# Editing a minibinder against a PemK/MazF family toxin

The target is a PemK/MazF family toxin from a type II toxin-antitoxin system of Congzhengia. The site is a largely hydrophobic patch where a helix near the toxin's C-terminus meets nearby strands and loops. The binder is a 64-residue minibinder that lays its first helix across this patch.

Target sequence: MNQIRTGDIFLVDFKADTSSNIIRGFRPAIVVKTSNNSPLIHLVPLSTSVRKKLNCFHIKITGYGLDKPSIALIEQICPMDKSKLGKKIGSISKKSELQHILNSVKHFFELDAA

Starting binder: NEEDFEGMSPELRRIRMRILRLRAILAIVEAELKVRGGRSPALLRQRRRLRRRLRAAYRAEAAV

Folding the sequences together gives this model.
């Protein structure tokens, strides 16, 4: 299997087996954490529509192989087994944008606390 | 419908953010336990603590 890297965007089937997860269906998702010691990765799902106003955990993403402007839903971050990833769509190659996403994940978990 | 985290009271926003964080951490712990066949006393203890905190956060949410 080709190596999976932070910033990669995959098509993923978010089935109902994730308890309390409101996002469902085949959705693109951004890889935000990988590990050599675990088959698990952490994914941030992407959506093309959000009915609520954007907040600091909703980041607009355009390009990188996505068909439409999309929104990264940081607060819906979830673990996934690498074996459940679908097709790779692209990768967030602009490093400043990737860092912004990763910083938002840290903020969500309060990892940037002073 | 225009409800979002930015439009709710500071207290409710804080509680709901705590719930989102606890749910995300719990999902990670449960996934790690599944990978290990449920054989980590440390992860089992962490899951119990997270479940307790999440129940308390839901009770706090309901009280607002």
């Amino acid at each position: 299997m080709n190596q999976i890297r932070t910033g990669d965007i995959f098509l993923v089937d978010f089935k109902a087996d994730t308890s309390s997860n409101i996002i469902r269906g085949f959705r693109p998702a951004i890889v935000v954490k990988t590990s050599n010691n675990s088959p698990l990765i952490h994914l941030v799902p992407l959506s093309t529509s959000v009915r609520k106003k954007l907040n600091c955990f909703h980041i607009k993403i355009t390009g990188y192989g996505l068909d439409k402007p999309s929104i990264a839903l940081i607060e819906q971050i979830c673990p996934m087994d690498k074996s459940k990833l679908g097709k790779k769509i692209g990768s967030i190659s602009k490093k400043s944008e990737l860092q912004h996403i990763l910083n938002s994940v840290k903020h969500f978990f309060e990892l940037d606390a002073a | 419908n225009e409800e979002d985290f930015e439009g709710m009271s500071p207290e409710l926003r804080r509680i709901r953010m705590r719930i989102l964080r606890l749910r995300a951490i719990l999902a990670i712990v449960e996934a790690e336990l599944k990978v290990r066949g449920g054989r980590s006393p440390a992860l089992l203890r962490q899951r119990r603590r997270l479940r307790r905190r999440l129940r308390a956060a839901y009770r706090a949410e309901a009280a607002v």

At the start, the binder's M17, L20, R21, A24 and I25 gather around the target's helical residues F108 and F109. Further along, its A27, I28, A31, E32 and V35 cover the target's P39, L40, H42 and P79, while its acidic N-terminal loop lies near the target's K53.

All structures and binding changes here come from computer predictions, not from the lab. Each design applies a set of edits to the best design so far, initially the starting binder.

Design 1. With E2D + D4R + E6K, the binder's predicted hold on the target loosens sharply. In the N-terminal loop, D4 rested against the target's K53, while E2 and E6 grazed its K53 and N55. None of the replacements keeps a steady contact, the binder shifts, and its L20 leaves the target's F108. Placing positive charges near a lysine plausibly causes repulsion.

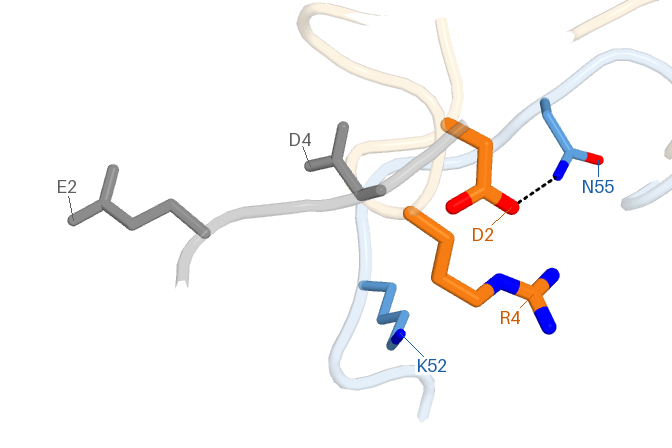
D4R and E2D near the target's K52 and N55, with the old binder overlaid on the new pose; in close-ups, old side chains are gray, new ones orange and target residues blue. Each close-up shows one of several predicted models, with close polar atoms joined by dashes; the text goes by what most predictions agree on, which may be fewer bonds.

Design 2. With D4E + A27Q + L50I applied, predicted binding is roughly maintained. E4 keeps the negative charge but only brushes the target's K53. Q27 lies against the target's P79 as the alanine did, suggesting room for a longer side chain. Position 50, on the second helix, has no steady target contact either way. The edits are not kept.

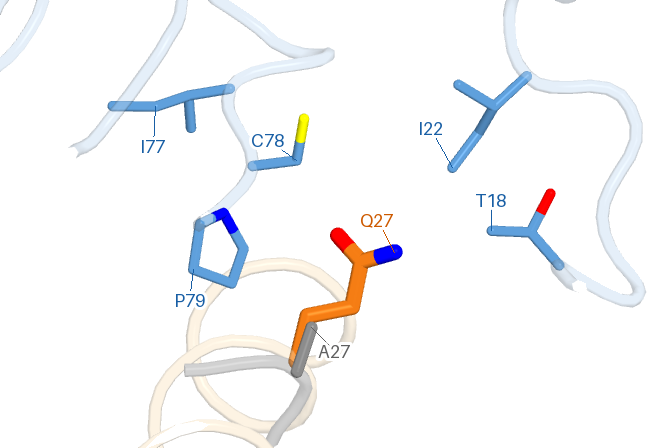
A27Q with the target's I77, C78 and P79.

Design 3. Our calculations indicate that L20F + R21F + A24I + I28K strongly disfavors complex formation. No reliable pose emerges, so only the old contacts offer clues. Phenylalanine cannot reproduce the side-chain hydrogen bonding available to R21, which bonded to the backbone of the target's F108. I28K also puts a charge where isoleucine nestled among the target's H42, P79 and F109. Either could be costly.

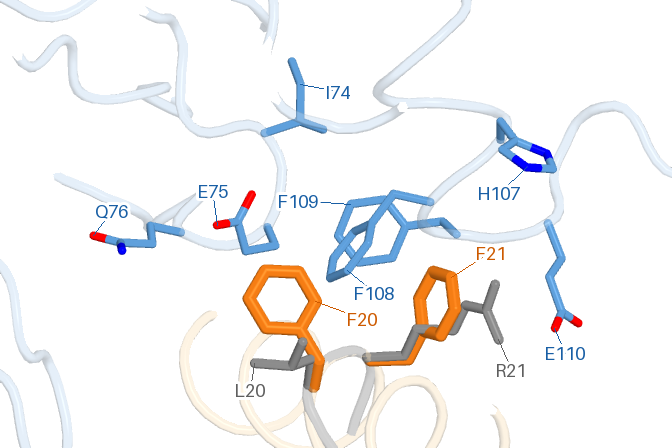
R21F and L20F, overlaid on the earlier pose, with the target's E75, F108 and F109.

Design 4. Next is A24W + I28V + E32F, and the result is predicted to bind far more loosely than the best design so far. The model cannot place it with confidence. A24 sat directly against the target's F108 and F109, where tryptophan may be too bulky. The other edits shorten the central I28 and put an aromatic ring in place of the glutamate beside the target's L40.

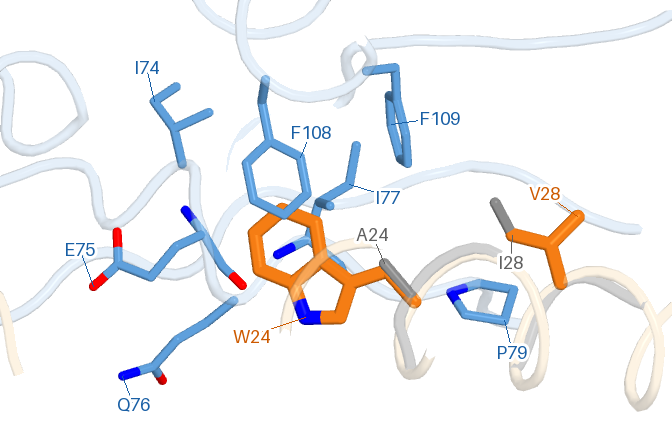
A24W and I28V, overlaid on the earlier pose, with the target's I77, P79, F108 and F109.

Design 5. With D4E + L20F + A24R + I28Y, the modelled grip weakens greatly. New hydrogen bonds do form, from R24 to the backbone of the target's E75 and from Y28 to its H42. But the binder moves: position 20 loses the target's F108, position 24 its F109, and position 4 its K53. The binder's M17, A31 and V35 also lose the target's F57, L40 and P39, respectively. Larger central side chains seem to gain local contacts at the expense of the helix's overall seating.

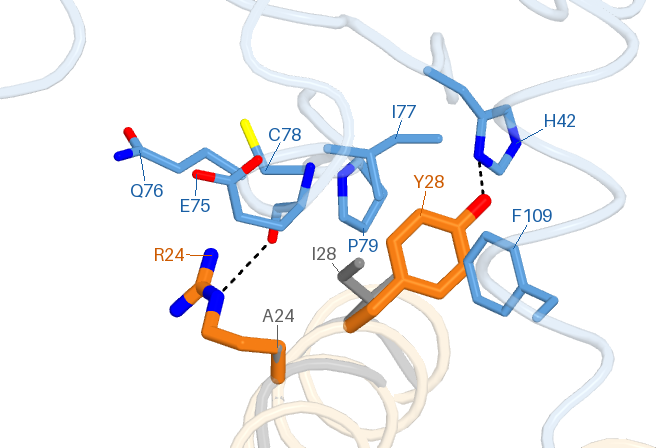
I28Y and A24R with the target's H42, E75, P79 and F109, the old binder overlaid on the new pose.

Design 6. With E2R + E6R + I28V applied, binding is expected to be much reduced. Both arginines lose the glutamates' light contacts with the target's K53 and N55. Valine, a carbon shorter than isoleucine, still meets the target's H42 and P79 but no longer reaches F109. Charge repulsion and poorer filling are both plausible causes, and this design cannot separate them.

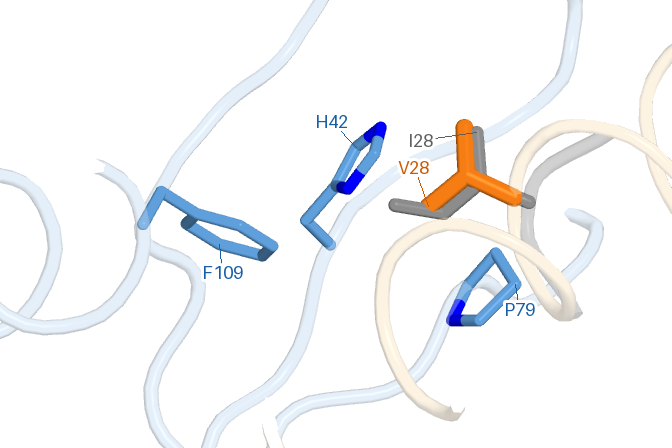
I28V with the target's H42, P79 and F109.

Design 7. The calculations suggest that D4N + A27Y + E32Q weighs heavily against the complex. There is no dependable pose to inspect. The two amides remove negative charges beside the target's K53 and L40. Position 27 accepted a flexible glutamine earlier, but a rigid tyrosine ring may fit less easily against the target's P79.

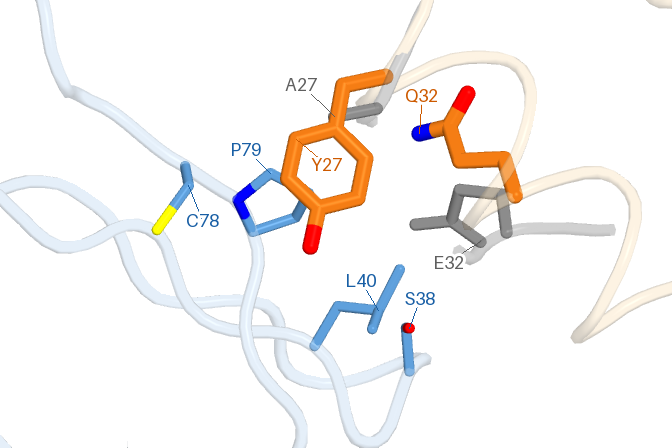
A27Y and E32Q with the target's S38, L40 and P79.

Design 8. Here the edits are N1Y + D4Q + E6Y + L20M, giving a looser predicted binder than the best design so far. Y1 finds no steady partner, and Q4 and Y6 only skim the target's K53. The pose shifts, with M20 keeping the target's E75 but missing F108. The loop's loss of negative charge may contribute, so the methionine cannot be judged alone.

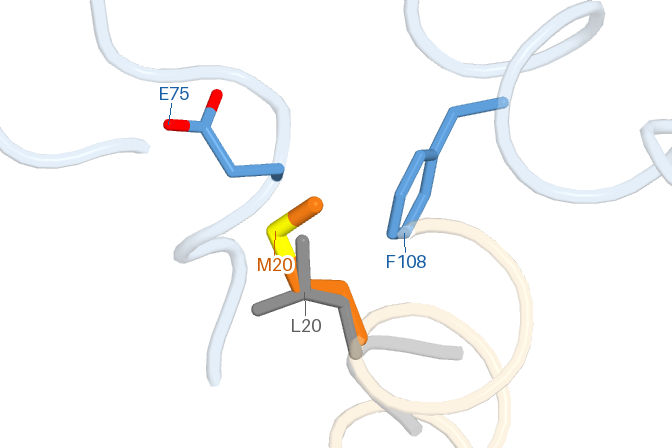
L20M with the target's E75 and F108.

Design 9. With E3D + A24S + E32I, the computed hold becomes far weaker. The binder has no well-defined placement. E3 had no steady contact to lose, but serine brings a hydroxyl to the target's F108 and F109, where it may lack a hydrogen-bond partner. Isoleucine looks compatible with the target's L40, although it gives up the polar tip of E32.

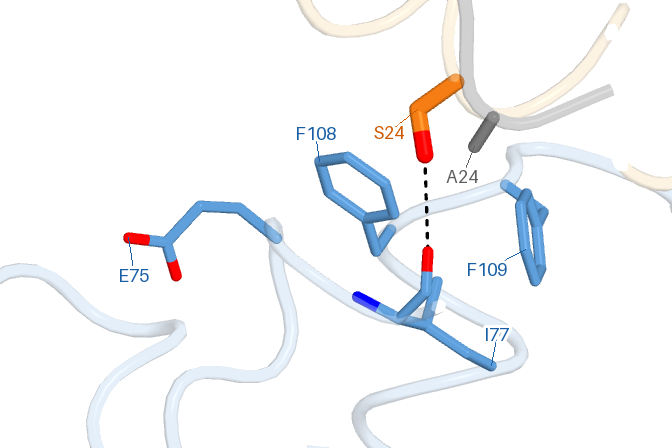
A24S with the target's E75, I77, F108 and F109.

Design 10. With M17L + R21K + I25V applied, predicted binding is enhanced. L17 keeps the target's F57 while letting go of F108, and V25 still touches its F109. Where R21 engaged only the target's F108, K21 lies along F108, F109 and L111 and hydrogen-bonds to the L111 backbone. Lysine seems well suited here, offering a hydrocarbon stem to nonpolar side chains and an amine to the backbone. The binder's F5 also settles against the target's K53. The gain belongs to the edits as a set, and all are carried forward.

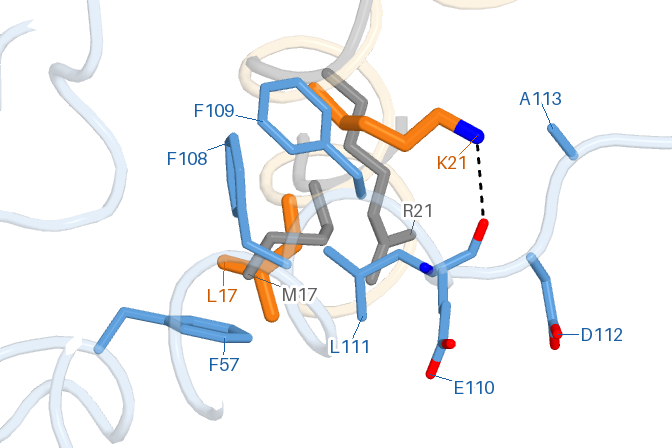
R21K and M17L with the target's F57, F108, F109 and L111.

Design 11. Our calculations indicate that F5E + R13Y + R48D is roughly neutral toward complex formation. E5 makes only slight contact with the target's K53, where phenylalanine packed, while Y13 gains a contact with its N55. These peripheral changes may offset each other. Position 48, on the second helix, still has no steady target contact. Design 10 remains the best design so far.

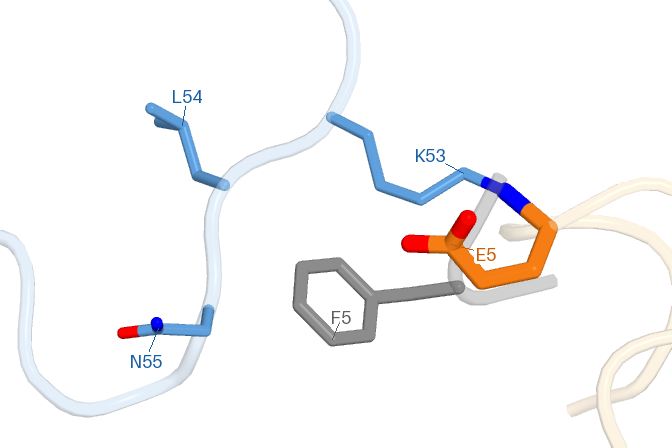
F5E with the target's K53, L54 and N55.

Design 12. Now D4S + A24K + I28F + E32Q is evaluated, and it is predicted to bind much more loosely than the best design so far. No convincing pose is found. Lysine brings length and charge to the alanine's spot against the target's F108 and F109, while phenylalanine adds bulk between its H42, P79 and F109. Crowding is a reasonable guess, though the binder also loses two acidic side chains.

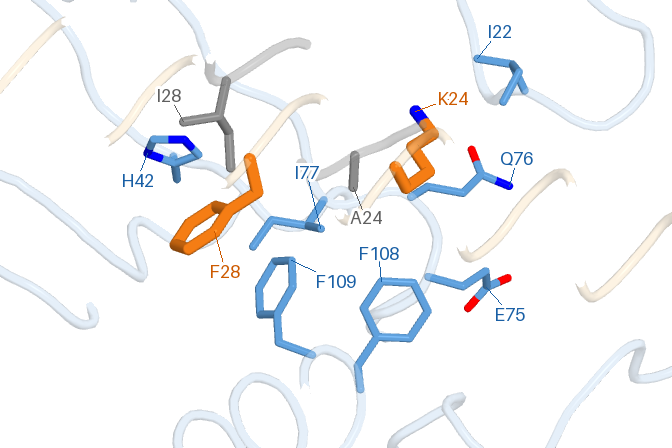
I28F and A24K with the target's H42, I77, F108 and F109.

Design 13. With E2V + R18Y + L20M + A24V, the predicted hold tightens. Y18 rests on the target's L111, D112 and A113, where arginine merely brushed D112. M20 adds the target's L54 to E75 and F108, and V24 adds its I77 to F108 and F109. Position 2 remains without a steady contact. The binder's K21 gains a hydrogen bond to the target's F109 backbone, and E32 one to its S38, although A27 loses the target's P79 and A31 its L40. Fuller nonpolar packing probably helps, but no edit is isolated. All four are carried forward.

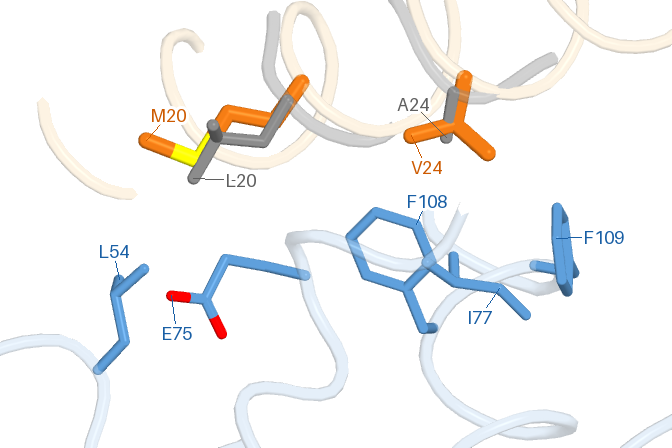
A24V and L20M with the target's L54, E75, I77, F108 and F109.

Design 14. With E3D + K21D + V24N applied, modelled binding falls steeply. The pose is too uncertain to read. Aspartate is short and cannot donate K21's hydrogen bonds to the target's F109 and L111 backbone. Asparagine puts a polar group against the target's I77, F108 and F109, and shortening E3 may break the hydrogen bond it had formed with the target's N55.

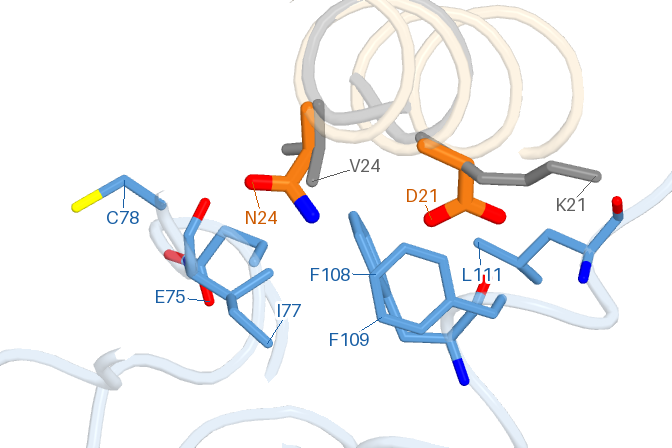
K21D and V24N, overlaid on the earlier pose, with the target's I77, F108, F109 and L111.

Design 15. By our calculations, Y18K + M20I + K21I strongly disfavors the complex. The model settles on no trustworthy arrangement. The edits remove the ring lying on the target's L111 to A113, the flexible methionine reaching its L54, and the amine bonding to its backbone. Isoleucine preserves only the nonpolar side of K21's role, which may not be enough.

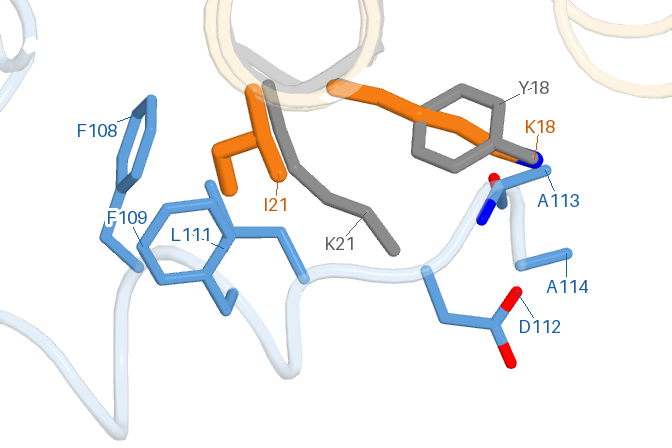
K21I and Y18K, overlaid on the earlier pose, with the target's F108, F109, L111, D112 and A113.

Design 16. The set under evaluation is R13Y + R14E + V35F, and it yields a far looser predicted binder than the best design so far. No pose is reliable. R13Y appeared in a neutral design earlier, so the other edits are likelier causes. R14E puts a negative charge near the target's D112, and V35F may overfill the valine's place against its P39 and L40.

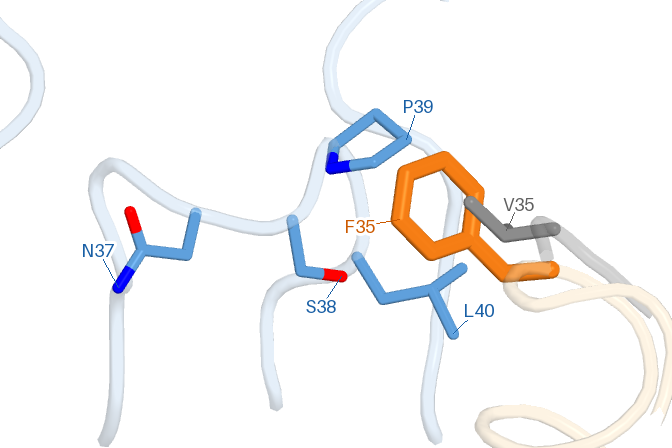
V35F with the target's S38, P39 and L40.

Design 17. With E6D + L17M + V24Y, the expected hold loosens greatly. The binder's position cannot be established. E6D shortens a side chain resting on the target's K53, and L17M restores the starting residue where leucine touched its L54 and F57. Tyrosine is the main suspect, since it is much larger than the valine fitted against the target's I77, F108 and F109.

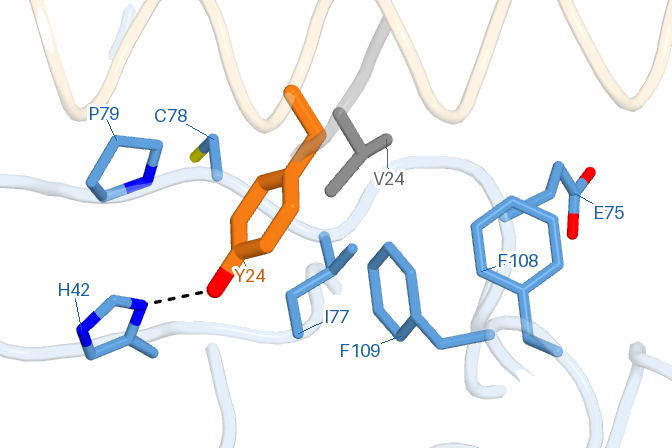
V24Y with the target's I77, F108 and F109.

The best design overall is design 13, which carries E2V + M17L + R18Y + L20M + R21K + A24V + I25V. It has a confidently modelled interface and is predicted to bind better than the starting binder.

Final binder: NVEDFEGMSPELRRIRLYIMKLRVVLAIVEAELKVRGGRSPALLRQRRRLRRRLRAAYRAEAAV

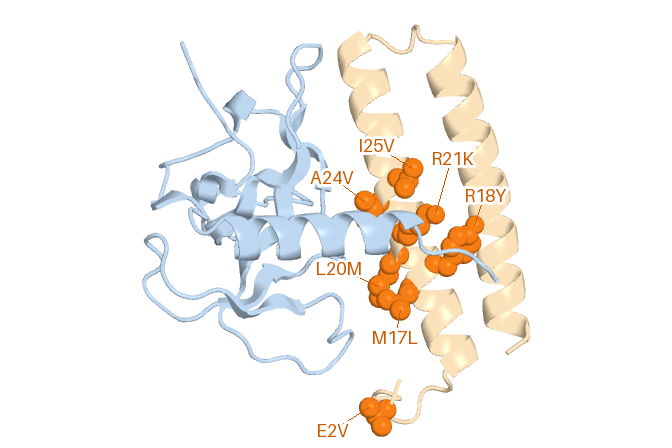
The whole final complex, with the target pale blue, the binder pale orange and side chains that differ from the start as orange spheres.

What does this target want from a binder? Because edits came in groups, single-position preferences are inferences, but the predictions favor a helix with closely fitted nonpolar side chains over the target's F108, F109, I77 and P79. That means compact valines at binder positions 24 and 25, and isoleucine at 28. Position 21 favors a long hydrogen-bond donor, with lysine reaching the target's backbone. Around this core, the favored set has L17 and M20 toward the target's L54, Y18 on its C-terminal loop, E32 by its S38, and V35 on its P39 and L40.

The predictions argue against polar or charged residues at binder position 24, or any larger than valine, and against replacing I28 or E32. They also discourage losing the donor at 21 or adding positive charge to the N-terminal loop near the target's K53. Extra contacts appear worthwhile only when the helix stays seated along the whole patch.